# Side-chain swaps in a minibinder against a cyanobacterial M48 peptidase domain

The target was a peptidase M48 domain-containing protein from Cyanophyceae. Its binding site comprised a short strand, neighbouring helices and loops, and a histidine-bearing patch.

Target sequence: MLASSESSDAFIRGSDYLRAVRQLAVQPGMIEVTENIDSRIRICTWIGNNIDVINAELQTCLEACHSCFHPQERREMQILAAPLAEGLGVDAFCNISAEPRALVIDVGRIYPQDWLSIVAHEYAHAHLGYPGHDRNFLAILEHLCLGLGLEPPQVKKFNQSDRESWLRNWPHCTPRPDPLAFWCGQT

Starting binder, 66 residues: SDSEKIMIKVDGDLVIFTKEQALQAYIKVKKDGIMSPEELEEFKEHLAKALGLSREELDQLLMEFQ

In silico complex, binder last:
């Protein structure tokens, strides 16, 4: 038997949580937990102790996005924090096949002051039901920014090439330097 | 059942669909004429790869959808 029953319970809760989030992915490896056994235990235990608070804050961001729309326009959505594999090259993803549609945010890559912006970005894709940064995405994103008090995209100040690049990289966040350390509870 | 999920990446966005949803989404955005040619081509390439189809095979499959 390990330390306290509370620590063991946290590990089990975190392990169960990650198993559930992996059902929202195409393959389990998209929801990365390091190959190091000691780190895996720390990650599961930290998640078991902390993920509900984090997800409650993300839920507040989601509800703020919903409040920008009439109830009849809203799609049912869920939001979850999880570690994402570096090879995916994203800080978040949207799962349209899930019911409710799922937003998955790697908060180990994103500082809390940027969570609302990242959530708004994924919300727009989940709302529209497809990826890409066309004029419909821009219209939804501008609407969200105005309703949330975020700086709206200033795409009309750029030529088409610069505008597409700017919007591709919106929101413009400073990345966290060490996502693994975050998920292990070390930062 | 065959509710196989696929991952589509367009312009740095990652979205997960069922195969049917991805096909329908592609057809809609192409028909509406709102997605840029570059994004539409990227969507099509990822869709073909995810379905295990050549570009010609995907074109033929898409003709069966309206």
């Amino acid at each position: 038997m390990l330390a306290s029953s509370e620590s063991s319970d946290a590990f089990i809760r975190g392990s169960d949580y990650l198993r559930a989030v992996r059902q929202l992915a195409v393959q389990p490896g998209m929801i990365e937990v390091t190959e190091n056994i000691d780190s895996r235990i720390r990650i599961c235990t930290w998640i078991g102790n902390n993920i509900d608070v984090i997800n409650a804050e993300l839920q507040t961001c989601l509800e703020a996005c919903h409040s920008c729309f009439h109830p009849q326009e809203r799609r049912e959505m869920q939001i979850l924090a999880a570690p994402l594999a570096e090879g995916l090259g994203v800080d978040a993803f949207c799962n349209i096949s899930a019911e409710p549609r799922a937003l998955v945010i790697d908060v180990g890559r994103i500082y809390p002051q940027d969570w609302l912006s990242i959530v708004a970005h994924e919300y727009a894709h989940a709302h529209l039901g497809y990826p890409g940064h066309d004029r419909n995405f821009l219209a939804i994103l501008e609407h969200l920014c105005l309703g949330l008090g975020l700086e709206p995209p200033q795409v009309k100040k750029f030529n088409q090439s610069d505008r597409e690049s700017w919007l591709r990289n919106w929101p413009h966040c400073t990345p966290r330097p060490d996502p693994l350390a975050f998920w292990c509870g070390q930062t | 059942s065959d509710s196989e999920k696929i991952m589509i990446k367009v312009d740095g966005d990652l979205v997960i669909f069922t195969k049917e949803q991805a096909l329908q989404a592609y057809i809609k955005v192409k028909k509406d004429g709102i997605m840029s040619p570059e994004e539409l081509e990227e969507f099509k390439e990822h869709l073909a790869k995810a379905l295990g189809l050549s570009r010609e095979e995907l074109d033929q499959l898409l003709m069966e959808f309206q």

The binder's second strand paired with the target backbone around Cys94, while its Asp11 and Asp13 reached toward target His125, His133 and Arg168. Nothing was made or assayed; all structures and outcomes were computed. Each candidate was derived from, and compared with, the template, meaning the best design so far.

## Leucine 14 to glutamine, valine 15 to leucine

Applied to the template, these swaps were predicted to disfavor binding strongly. Binder Leu14 had packed against target Met30, Leu88, Val90 and Phe93. Glutamine, probably too polar for this patch, lost Met30, Phe93 and the backbone pairing with target Cys94. Binder Leu15 reached target His125 and Tyr130 but also left Cys94.

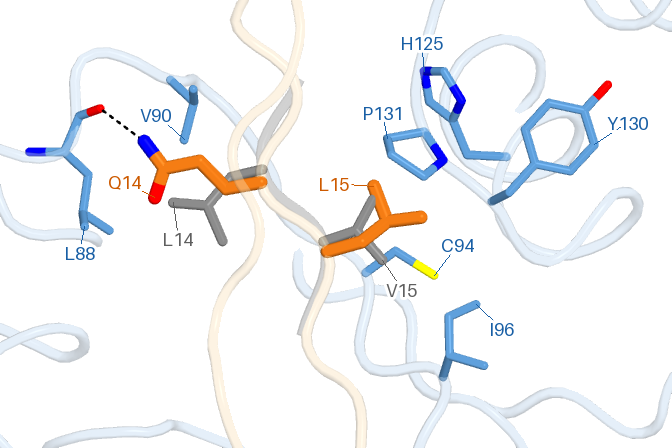
The Gln14 and Leu15 swaps near target Leu88, Val90 and Tyr130, with old side chains gray, new ones orange and target residues blue. The close-ups each come from a single predicted structure, whose polar contacts are dashed; a bond that most other predictions lack is treated as absent in the text.

## Isoleucine 8 to leucine, valine 10 to isoleucine, leucine 14 to serine, phenylalanine 17 to threonine

The binder's predicted grip was greatly loosened, and no reliable pose emerged. Serine and threonine removed much of the hydrophobic surface that had met target Phe93 and Ile96, a plausible cause.

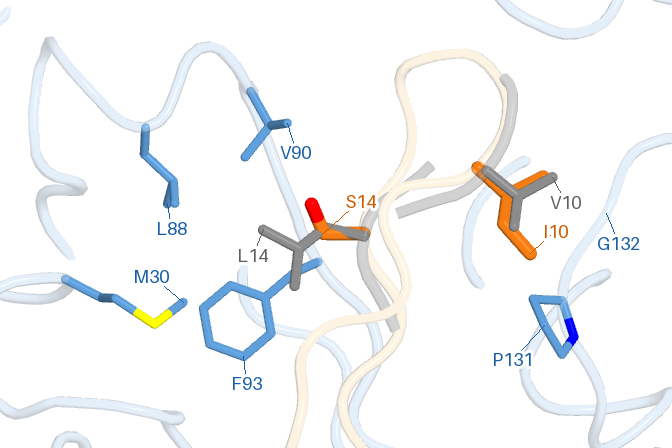
The Ser14 and Ile10 swaps near target Leu88, Phe93 and Pro131.

## Aspartate 11 to valine, glutamate 39 to arginine

This candidate showed a large predicted affinity loss and could not be placed confidently. Valine could not reproduce binder Asp11's salt bridge with target Arg168, and arginine reversed a charge beside target Gly132 and His133.

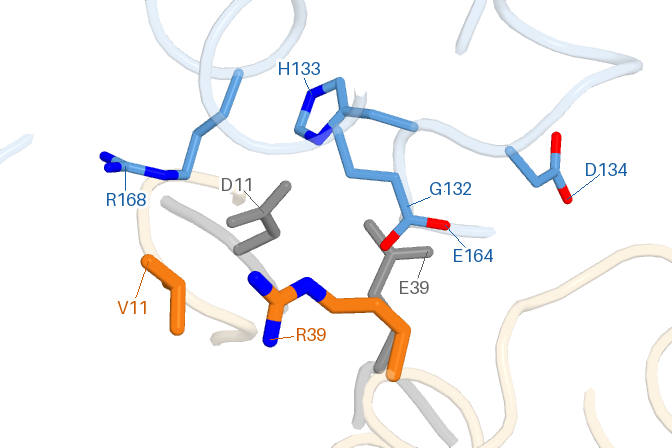
The Val11 and Arg39 swaps near target His133, Glu164 and Arg168.

## Valine 15 to glutamate, glutamine 21 to arginine

The modelled effect on binding was severely detrimental, leaving the pose uncertain. Binder Val15 had sat among target Cys94, Ile96 and Pro131, where burying a charge was probably costly. Binder Gln21 had rested on target Ile96 and Ser97.

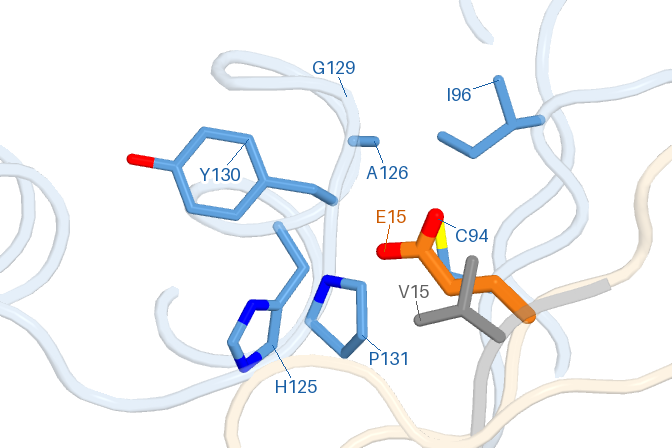
The Glu15 swap, laid onto the earlier pose, near target Cys94, Ile96 and Pro131.

## Phenylalanine 17 to glutamate, alanine 25 to threonine, isoleucine 34 to arginine, phenylalanine 43 to leucine

Together these swaps were predicted to disfavor binding heavily, and no dependable complex formed. Both binder phenylalanines had touched target Pro131, and Ile34 had lain against target Arg135. Lost aromatic packing or charge repulsion could have been responsible.

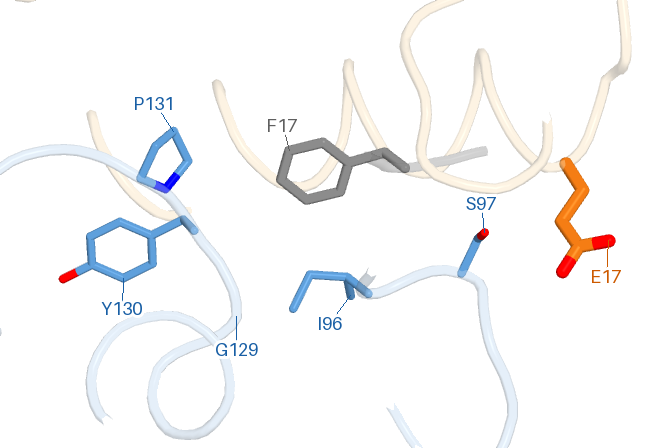
The Glu17 swap, superimposed on the earlier pose, near target Ile96 and Pro131.

## Alanine 25 to threonine, isoleucine 34 to valine

The modelled grip was tightened, and this candidate became the template. Binder Thr25, like alanine, only grazed target Gly129 and Tyr130, while Val34 kept target Asp134 and Arg135 but released Asn136. Binder Val10 and Asp13 gained packing on target Gly132 and Pro131, respectively. The binder may have settled closer to this loop, though neither swap could be credited alone.

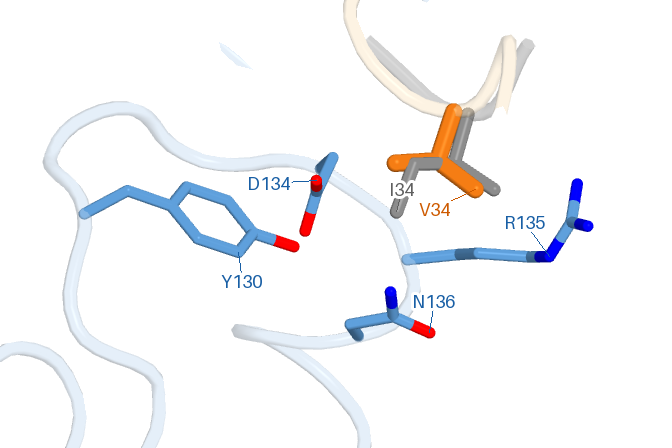
The Val34 swap near target Asp134, Arg135 and Asn136.

## Valine 15 to phenylalanine, isoleucine 16 to serine, valine 29 to threonine, glutamate 39 to glycine

Predicted affinity fell sharply, with no trustworthy pose. Binder Ile16 had packed on target Ala25, Val26, Phe93 and Asn95 while pairing with the target backbone. Losing that bulk was one possible cause among the four swaps.

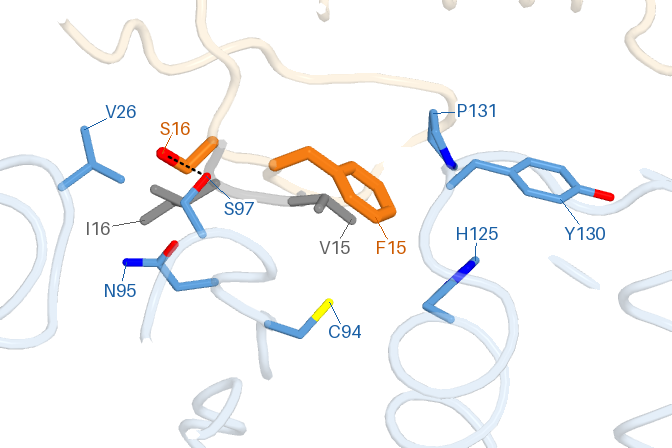
The Ser16 and Phe15 swaps near target Val26, Cys94 and Tyr130.

## Isoleucine 6 to leucine, aspartate 11 to glutamate, leucine 14 to isoleucine, threonine 25 to isoleucine

The computed effect on binding was detrimental. Binder Glu11 kept the salt bridge to target Arg168 but lost His133 and approached the like-charged Glu164, suggesting that the longer acid fitted poorly. Binder Ile14 lost target Met30, while positions 6 and 25 remained peripheral.

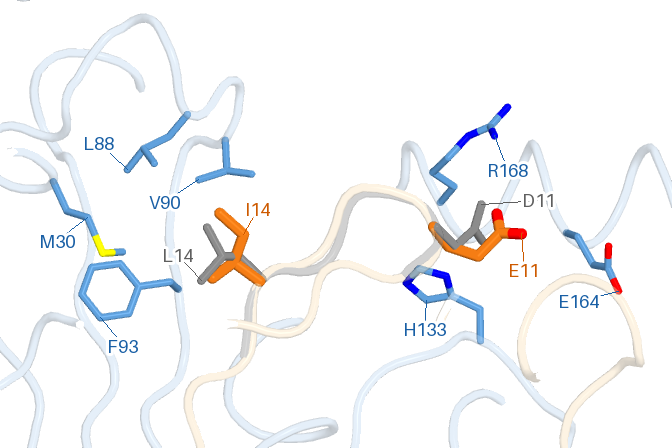
The Ile14 and Glu11 swaps near target Met30, His133 and Arg168.

## Isoleucine 8 to proline, glutamine 21 to glycine

On the template, this pair was predicted to disfavor binding strongly, and the pose was unresolved. Binder Ile8 had scarcely met the target, so the damage may have been structural: proline disrupts strands and glycine weakens helices. Glycine also removed the side chain that met target Ile96 and Ser97.

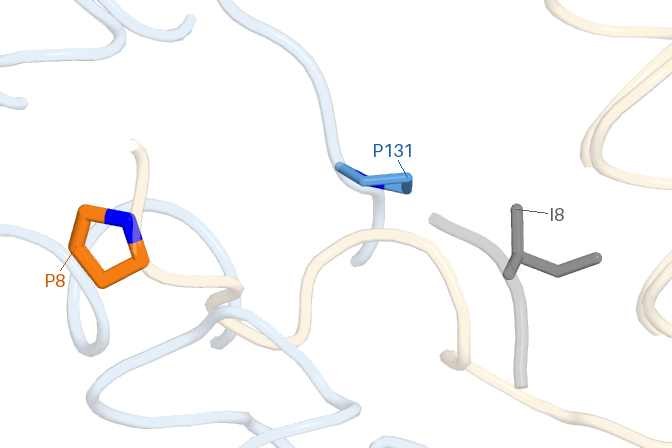
The Pro8 swap, laid onto the earlier pose, beside target Pro131.

## Isoleucine 6 to leucine, valine 15 to phenylalanine, histidine 46 to serine, glutamine 60 to glutamate

The predicted grip was tightened, and all four swaps passed into the new template. Binder Phe15 retained valine's contacts with target Cys94, Ile96 and Pro131 and added His125, Gly129 and Tyr130. Binder Leu6 only brushed target Val26, and positions 46 and 60 made no lasting contact. The ring was therefore the likeliest contributor, although it was not isolated and had not rescued the earlier Ser16 candidate.

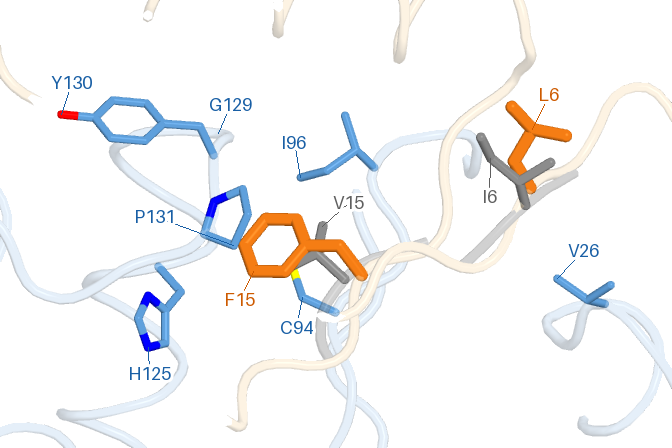
The Phe15 and Leu6 swaps near target Val26, His125, Tyr130 and Pro131.

## Valine 10 to threonine, leucine 14 to glutamine, glutamine 21 to alanine, glutamate 39 to isoleucine

This candidate gave a predicted affinity loss. Binder Thr10 still touched target Pro131, and Gln14 kept the strand pairing this time, though it lost target Met30. Binder Ala21 and Ile39 gave up hydrogen bonds to the backbone of target Ile96 and His133, respectively, which may have contributed.

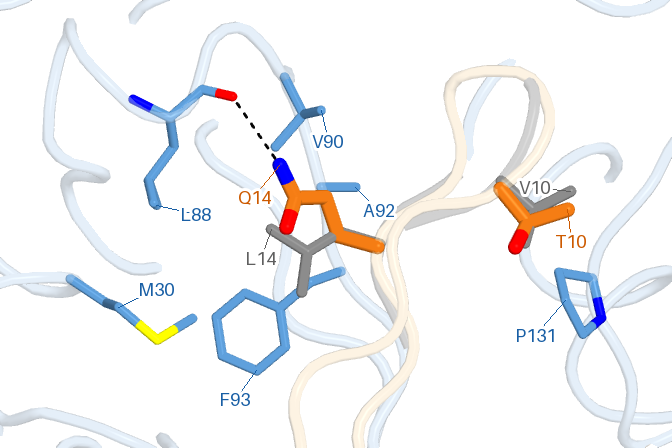
The Gln14 and Thr10 swaps near target Met30, Phe93 and Pro131.

## Leucine 14 to tyrosine, isoleucine 16 to methionine, glutamine 21 to arginine, serine 36 to aspartate

The predicted effect on binding was highly detrimental. Binder Tyr14 and Met16 both lost their pairing with target Cys94, suggesting a displaced strand. Binder Arg21 and Asp36 also brought like charges near target Arg101 and Glu164, respectively.

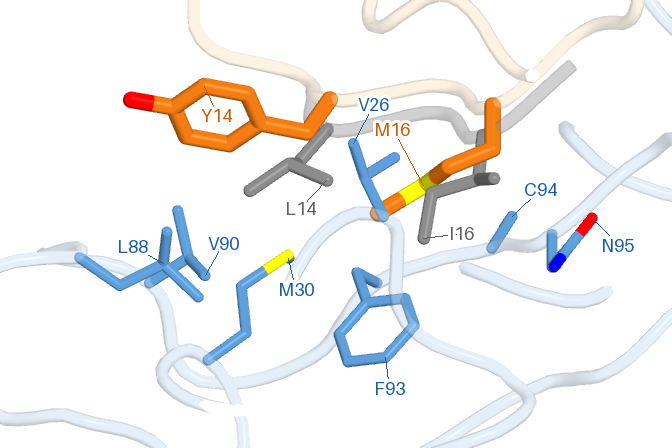
The Met16 and Tyr14 swaps near target Val26, Phe93 and Cys94.

## Valine 29 to proline, valine 34 to alanine, methionine 35 to valine, glutamate 39 to lysine

Applied together, these swaps strongly disfavored binding in the model. Binder positions 29 and 35 both lost target Tyr130, Ala34 barely reached the target, and proline probably strained the helix. Binder Lys39 formed a salt bridge with target Glu164 but surrendered the hydrogen bond to His133.

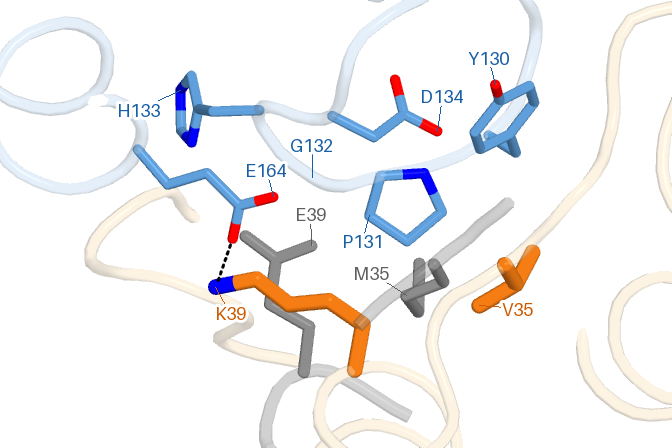
The Lys39 and Val35 swaps near target Tyr130, His133 and Glu164.

## Leucine 14 to isoleucine, phenylalanine 65 to tyrosine

The computed grip stayed about as it was, and the template was retained. Binder Ile14 kept target Leu88, Val90, Phe93 and the Cys94 pairing, so its lost contact with Met30 appeared dispensable. Binder position 65 had no stable target contact.

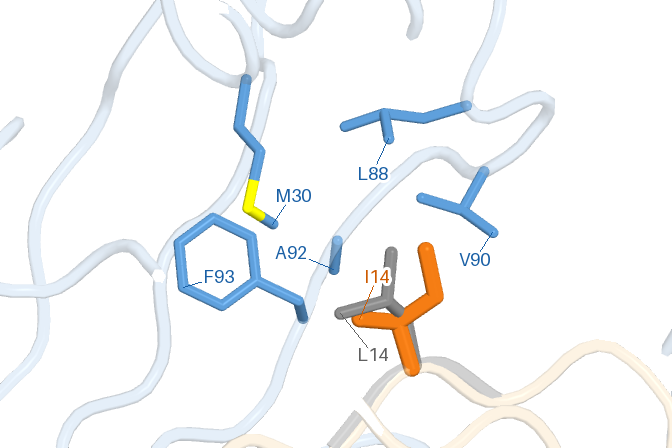
The Ile14 swap near target Met30, Leu88, Val90 and Phe93.

## Methionine 7 to leucine, lysine 9 to phenylalanine, isoleucine 16 to tyrosine, serine 36 to arginine

A large affinity loss was predicted, without a credible pose. Binder Met7 had packed on target Met30, and Lys9 had hydrogen-bonded to the backbone of target Leu88. Phenylalanine lacks that side-chain donor, and tyrosine may have overfilled the space occupied by binder Ile16.

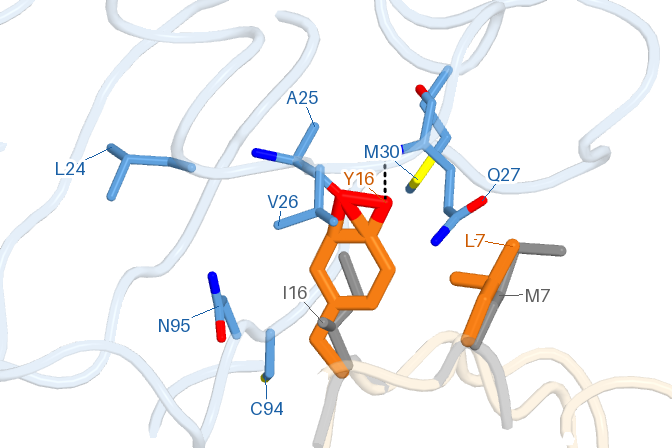
The Tyr16 and Leu7 swaps near target Val26, Met30 and Asn95.

## Lysine 5 to threonine, phenylalanine 17 to serine

The modelled effect on binding was severely detrimental. Binder Thr5 lost the hydrogen bond to the backbone of target Gln23, and Ser17 kept target Ile96 but lost Pro131. Binder Ile16 also came unpaired from target Ser97, suggesting that this end of the interface had loosened.

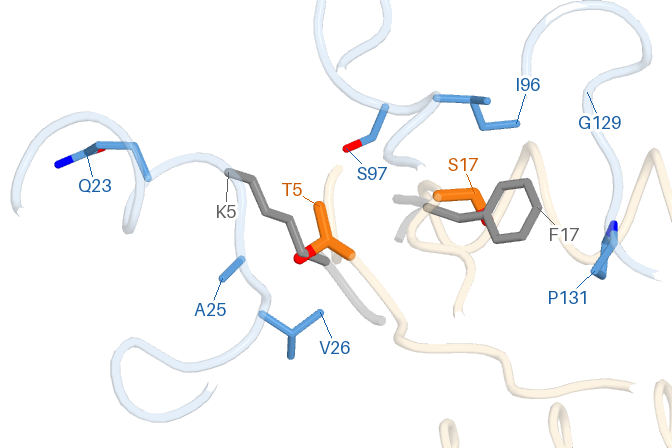
The Ser17 and Thr5 swaps near target Gln23, Ile96 and Pro131.

## Leucine 14 to isoleucine, phenylalanine 17 to tyrosine

Applied to the template, this pair was predicted to be roughly binding-neutral and was not carried forward. Binder Ile14 behaved as before. Binder Tyr17 kept target Ile96 and traded Pro131 packing for a hydrogen bond to the backbone of Gly129, apparently an even exchange.

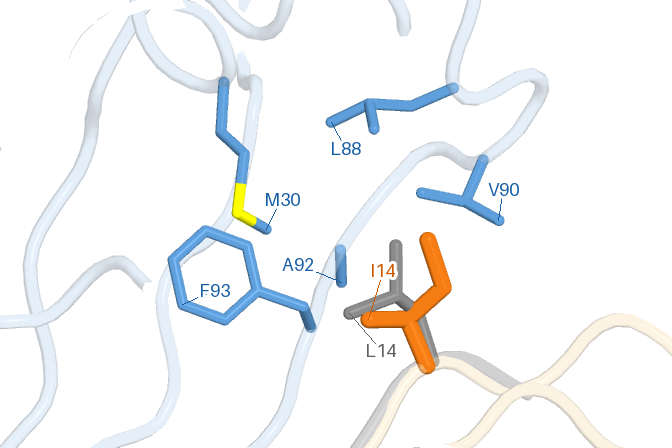
The Ile14 swap near target Leu88, Val90 and Phe93.

## Leucine 6 to tyrosine, aspartate 13 to asparagine, isoleucine 16 to methionine, phenylalanine 43 to leucine

The predicted grip was greatly loosened, and no convincing pose remained. Binder Asp13 had hydrogen-bonded to target His125 and His133, and neutral asparagine may have suited them less well. The swaps at binder positions 16 and 43 could equally have disturbed packing.

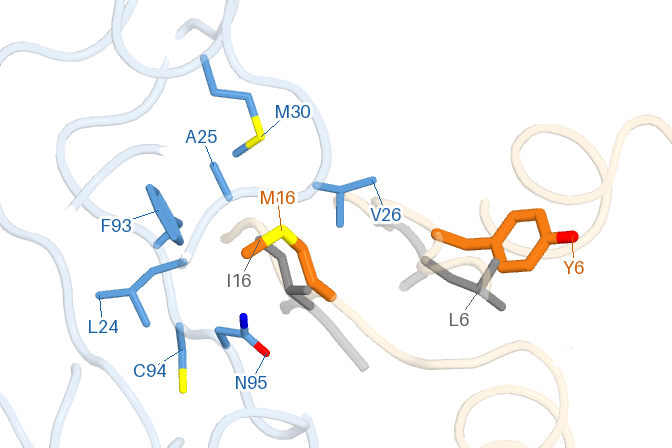
The Met16 and Tyr6 swaps near target Val26, Met30 and Phe93.

## The resulting design and the target's preferences

The best design was the template carrying Leu6, Phe15, Thr25, Val34, Ser46 and Glu60. It was predicted to bind better than the starting binder, with a confidently modelled interface.

Final sequence: SDSEKLMIKVDGDLFIFTKEQALQTYIKVKKDGVMSPEELEEFKESLAKALGLSREELDELLMEFQ

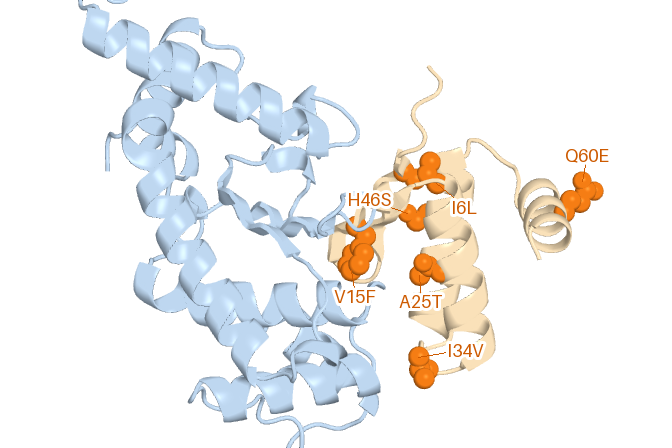
The whole final complex, with the target pale blue, the binder pale orange and side chains differing from the start as orange spheres.

Because swaps always came in groups, preferences at single positions remained inferences. The predictions favored a hydrophobic binder strand paired with target Cys94 to Ser97: leucine or isoleucine at 14, phenylalanine at 15, isoleucine at 16, and phenylalanine or tyrosine at 17. Beside it, they favored aspartates at 11 and 13, facing target His125, His133 and Arg168. They also favored keeping binder Lys5, Lys9, Gln21 and Glu39 as hydrogen-bond partners for the target backbone, with Val29, Met35 and Phe43 covering target Tyr130 and Pro131. The features to avoid were small polar or charged side chains at binder positions 14 to 17, glutamine or tyrosine at 14, any of the tested replacements for Ile16, and proline within the binder's strands or helices.